Side-chain preferences of a minibinder against FlaF

The site on FlaF, an alphaproteobacterial regulator of flagellar biosynthesis, poses a problem of mixed chemistry. Its helices expose isoleucines and a tryptophan among acidic and basic side chains, so a binder must cover nonpolar surface beside charges that are costly to take out of water.

Target sequence: MYNFSYAEAIDDYGRDQRAEEREAMDIVIGQLERAREMGPRSREAIEAIYNTRRLWSFFIDNLAEETNELPVEIRADLISIGIWVIKELERIRRQETDSLDALIEINIIIRDSLAR

Starting 64-residue binder: SLEALKDSLEFTQQFISDLRKFVAKFGGPGNPDPELDAIVKSLIPALEAVEQALIEAIAEAEAQ

This is the structural model for those sequences.
């Protein structure tokens, strides 16, 4: 696959993909923190669950792409974390757990791992 | 550069530390989630290999 010369050509629109992912994670972390404040059955929690699931579905797809620079073992393990996040979000939606603490903490850890 | 290697090492060590704390808090005995097991059994060892490679690269750079 031939894509590195494309990245060099898109300087004006180019953003480090990790920086864009970090910004998206900041948004969902804020939504999860607001959801924790308002309660796991609030409208804020519904929004946070939806957006966090969409973000992690996107991450899992990107981690599966061969253009990712991370070692293959670390990529697979981050996909596993994403699967856990989606399972935990479903547990909150189904009222099987009430705490958003683990979701907030893992998203902060992963966001910080994407720092340049 | 030597400074960049040292920054990467510190960053990797912090990530390992944060993951260990997370699993200790949320993934203790009796947790049924195989995905949390993978943090301890696979992710942390993979990051420790990266850590070791950075330690060796720093030592080589300092020997110059």
């Amino acid at each position: 696959m031939y894509n590195f010369s494309y990245a060099e050509a898109i300087d004006d629109y180019g953003r480090d993909q990790r920086a864009e992912e970090r910004e998206a994670m900041d948004i969902v972390i804020g939504q999860l923190e607001r959801a924790r404040e308002m309660g796991p059955r609030s409208r804020e929690a519904i929004e946070a669950i939806y957006n966090t699931r969409r973000l992690w579905s996107f991450f899992i797809d990107n981690l599966a792409e061969e253009t990712n620079e991370l070692p293959v073992e670390i990529r697979a393990d981050l996909i596993s974390i994403g699967i856990w996040v989606i399972k935990e979000l479903e547990r909150i939606r189904r009222q099987e757990t009430d705490s958003l603490d683990a979701l907030i903490e893992i998203n902060i850890i992963i966001r910080d791992s994407l720092a340049r | 550069s030597l400074e960049a290697l040292k920054d990467s090492l510190e960053f990797t060590q912090q990530f390992i530390s944060d993951l260990r704390k997370f699993v200790a808090k949320f993934g203790g005995p009796g947790n049924p989630d195989p995905e949390l097991d993978a943090i301890v059994k696979s992710l942390i060892p993979a990051l420790e290999a990266v850590e070791q490679a950075l330690i060796e690269a720093i030592a080589e750079a300092e020997a110059q």

All structures were predicted, and effects on binding were computed from them, not measured. In the starting model, binder helix 1 lay along the target from D101 to S113, while a loop and helix 2 covered I74 to R91. Each variant carried one substitution in the template, meaning the best binder up to that point.

F26Y, in helix 1, outperformed the starting design in silico and became the template. Tyrosine rested against target D101, A102 and E105 as phenylalanine had, and added a hydrogen bond to E105. The gain probably came from giving that carboxylate a partner while preserving the ring's packing.

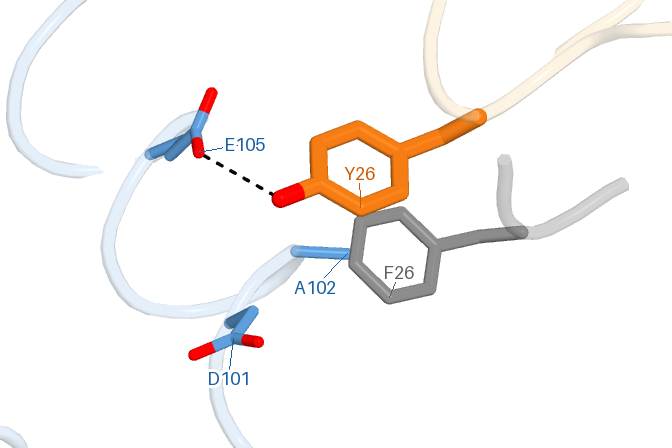
F26Y is shown with the old side chain in gray, the new one in orange, and target D101, A102 and E105 in blue. Only one of the repeated predictions is pictured each time, with dashes for its possible hydrogen bonds; only those that persist from model to model count as bonds in the text.

A46Y, in helix 2, left predicted affinity about the same and was not kept. Alanine had only grazed target E73 and I74, whereas tyrosine packed against I74. Extra bulk here apparently offered little.

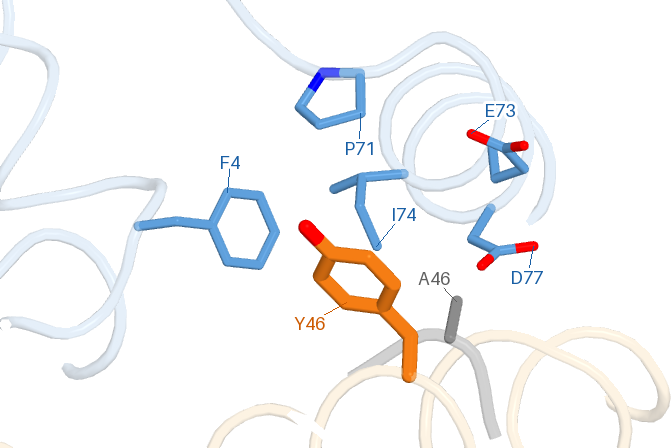
A46Y is shown with target F4, P71, E73, I74 and D77.

With S1M, at the binder's N-terminus, predicted affinity decreased, so serine stayed. Neither residue made a stable contact with the target, and the contacts did not explain the loss.

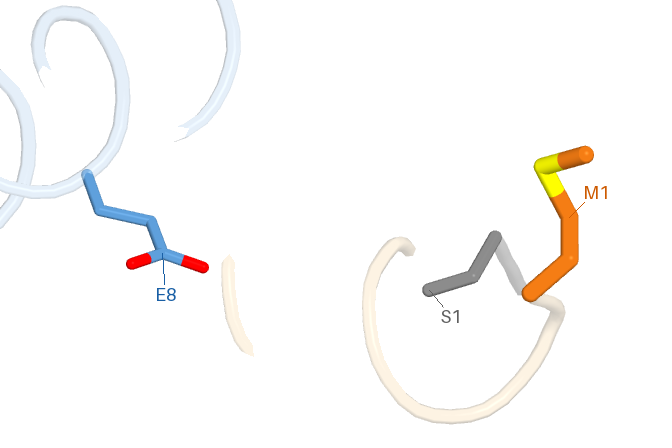
S1M is shown with target E8.

F15L, in helix 1, underperformed the template in silico. Phenylalanine had covered target I109, I110 and S113, but leucine reached only S113. The smaller side chain presumably left the two isoleucines less well buried.

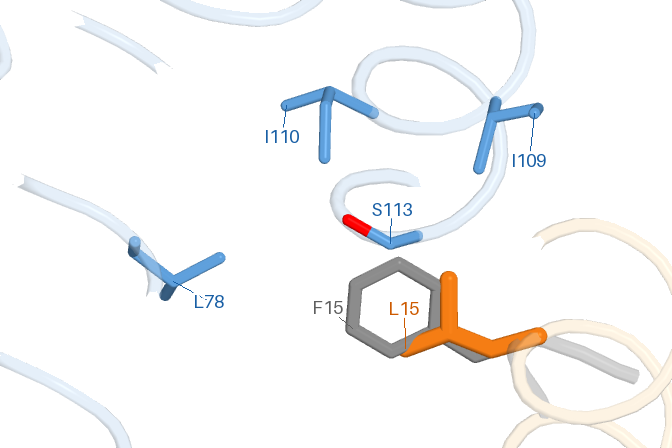
F15L is shown with target L78, I109, I110 and S113.

F22L, two turns further along helix 1, was expected to reduce affinity sharply. Leucine retained the ring's contacts with target W84, I106 and I109 but gave up A102 and E105. Binder L19 also lost its packing against target I109, and binder D33 against target W84, although binder K25 gained some against target E105. The cost may have reflected this wider loosening as well as the local change.

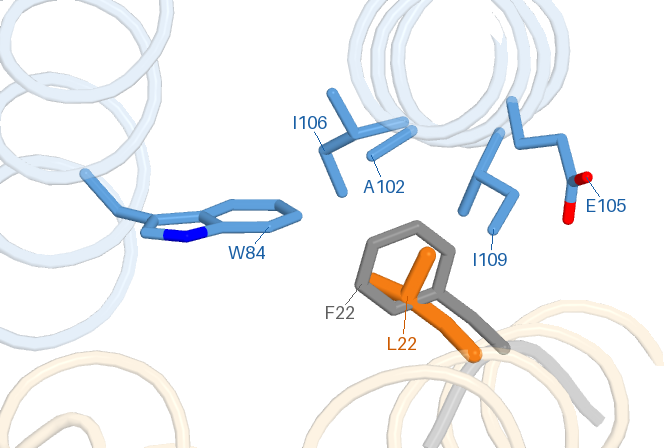
F22L is shown with target W84, A102, E105, I106 and I109.

F22K, at the same position, underperformed by a wide margin in silico, and phenylalanine remained. No reliable binding pose was obtained, so the lysine's contacts were unknown. A plausible cause was the cost of placing a charge where the ring had met target W84, I106 and I109.

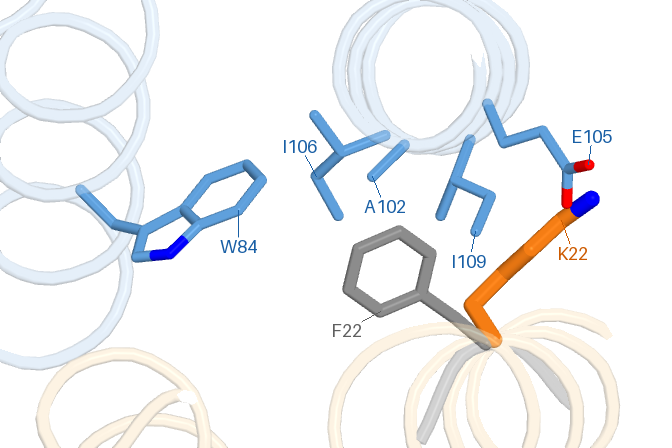
F22K is laid onto the template's pose, with target W84, A102, E105, I106 and I109.

F11N, early in helix 1, increased predicted affinity and joined F26Y in the template. In the previous template, phenylalanine had leaned on target R116. Asparagine touched both R116 and S113 and hydrogen-bonded to the S113 backbone, while binder A46 gained contact with target I74. A small amide seemed to suit this polar end of the site better than a ring.

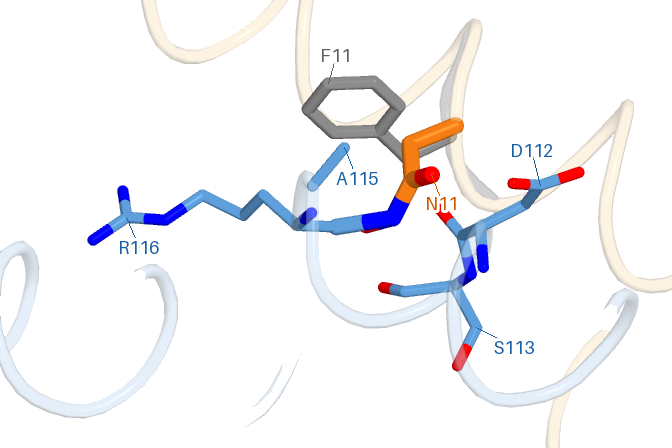
F11N is shown with target D112, S113, A115 and R116.

E35D, near the start of helix 2, performed on a par with the template in silico and was set aside. Glutamate had contacted target S80, I83, W84 and K87, forming a salt bridge with the lysine. The shorter aspartate merely brushed W84, and binder D33 lost its hydrogen bond to target W84 and its salt bridge to target R91. These interactions either contributed little or were offset, perhaps by new packing of binder I39 against target S80.

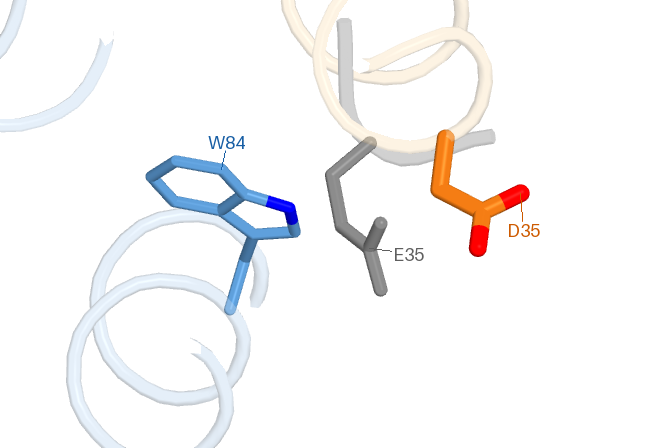
E35D is shown with target W84, with the old binder laid onto the new pose.

E35P made no clear difference to predicted affinity and was not adopted. The pose shifted, and proline kept only W84 of the glutamate's target partners. Binder P34 also came against that tryptophan as binder F22 and L36 left it. Together, the two substitutions at position 35 suggested that the salt bridge to target K87 was dispensable.

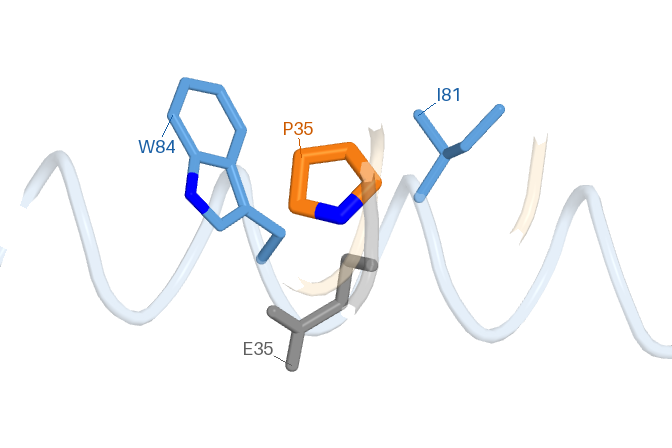
E35P is shown with target I81 and W84, with the old binder laid onto the new pose.

F22I, in helix 1, roughly matched the template in silico and was not carried forward. Isoleucine held target I106 and I109 but lost W84, A102 and E105. The binder shifted, bringing its L36 against target I106 and its E35 into a salt bridge with target R91, while some other contacts lapsed. This rearrangement may have compensated for the missing ring, since the local contacts did not explain why isoleucine was tolerated and leucine was not.

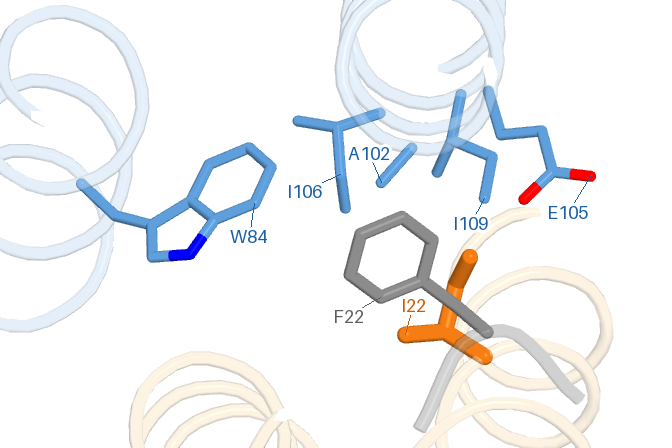
F22I is shown with target W84, A102, E105, I106 and I109.

Predicted affinity decreased with L43P, within helix 2. Leucine had lain against target I74 and D77, with a backbone hydrogen bond to D77. Proline touched D77 and I81 but lost both I74 and that bond. Proline has no backbone NH and tends to distort helices, either of which could have contributed.

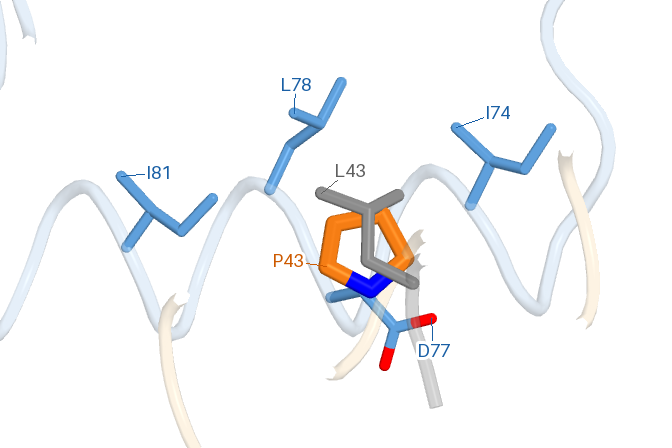
L43P is shown with target I74, D77, L78 and I81.

L36G, early in helix 2, was expected to reduce affinity. Leucine had packed against target W84, which glycine scarcely reached, and binder F22 lost contact with it too. Removing the side chain probably exposed the indole and may have made the helix less stable.

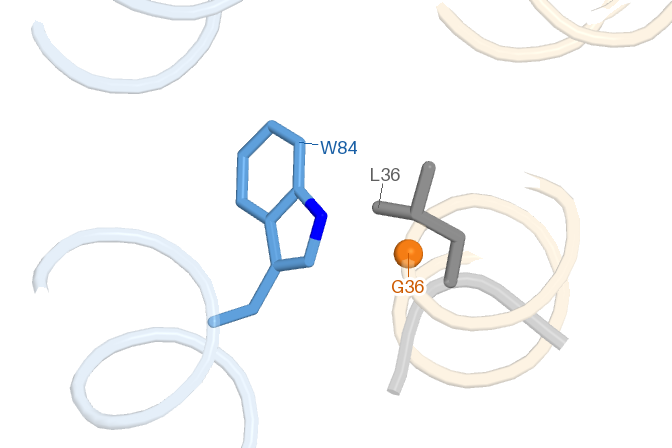
L36G is shown with target W84.

L36S caused a large decrease in predicted affinity, so leucine was retained. Serine hardly met target W84, binder F22 again lost that contact, and binder L43 and A46 came away from target I74. Both variants at position 36 pointed to a need for nonpolar bulk beside the tryptophan. The added losses at I74 may explain why serine cost more.

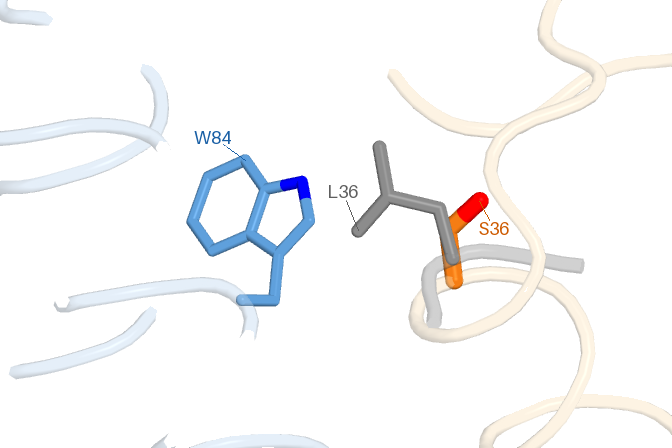
L36S is shown with target W84.

D37I, in helix 2, was expected to enhance affinity and entered the template alongside F11N/F26Y. Neither aspartate nor isoleucine contacted the target consistently, so the effect was presumably indirect. In a shifted pose, binder I39 gained packing against target D77 and S80, while binder E35 left S80. Target W84 lost its contact with binder F22 and its hydrogen bond to binder D33. Helix 2 may have settled more favorably, but these exchanges did not establish a cause.

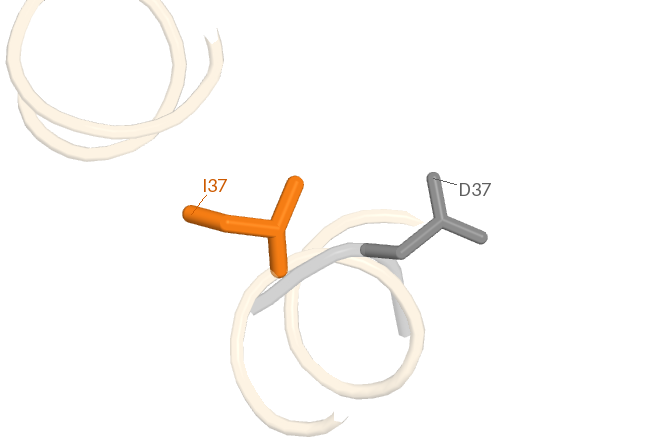
D37I is shown with the old binder laid onto the new pose and no target residue near enough to draw.

F15I, in helix 1, underperformed the new template in silico. Isoleucine touched target D112 and S113 and lost the ring's contacts with I109 and I110. As with leucine at this position, hydrophobicity appeared insufficient without the reach of phenylalanine.

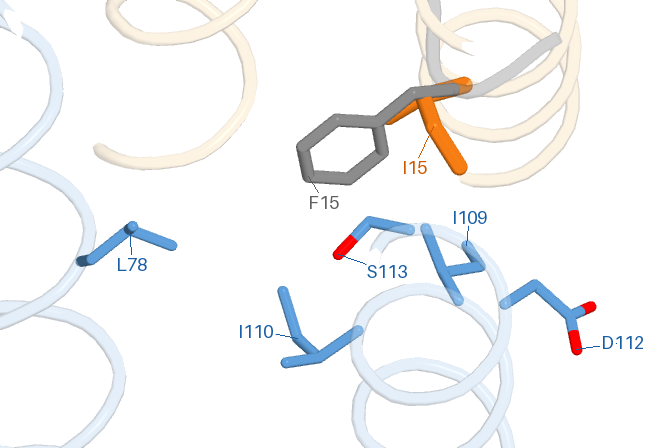
F15I is shown with target L78, I109, I110, D112 and S113.

With D18I, in the middle of helix 1, predicted affinity decreased steeply, and aspartate was kept. It had packed against target I109 while lying near the like charge of target D112. Isoleucine removed that charge, yet the variant could not be placed reliably on the target. The known contacts offered no explanation.

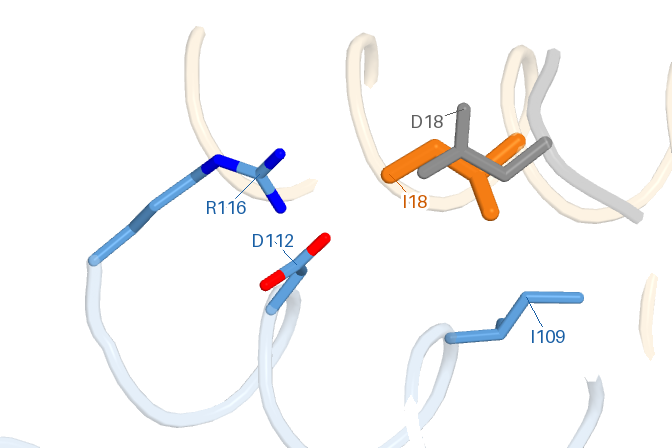
D18I is shown with target I109, D112 and R116.

L54I, late in helix 2, left predicted affinity essentially unchanged, and the template stood. Neither isomer engaged the target steadily, consistent with a conservative change outside the interface.

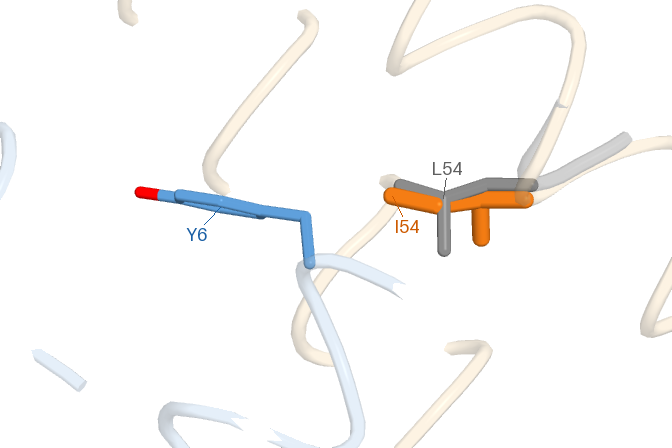
L54I is shown with target Y6.

The best design overall was F11N/F26Y/D37I, which far outperformed the start in silico and had a confidently predicted interface.

Final sequence: SLEALKDSLENTQQFISDLRKFVAKYGGPGNPDPELIAIVKSLIPALEAVEQALIEAIAEAEAQ

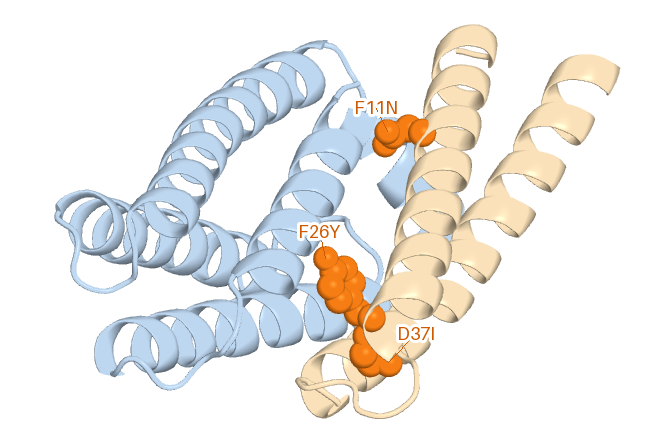
The final complex is shown with the target in pale blue, the binder in pale orange, and the F11N/F26Y/D37I side chains as orange spheres.

Against FlaF, the predictions favored nonpolar packing flanked by hydrogen bonds. On binder helix 1, this meant F15 reaching target I109 and I110, and F22 covering target I106 and I109, with isoleucine a tolerated alternative at position 22. On either side, the models preferred an amide at binder position 11 for the target S113 backbone and tyrosine at position 26 for target E105. On helix 2, they favored leucine at position 36 against target W84, leucine at 43 against target I74 and D77, and isoleucine over aspartate at the noncontacting position 37. Binder positions 35, 46 and 54 were indifferent to the substitutions tried. The predictions argued against leucine or isoleucine at 15, leucine or lysine at 22, glycine or serine at 36, proline at 43 and methionine at 1, and against trading binder D18 for isoleucine despite its acidic neighbor on the target.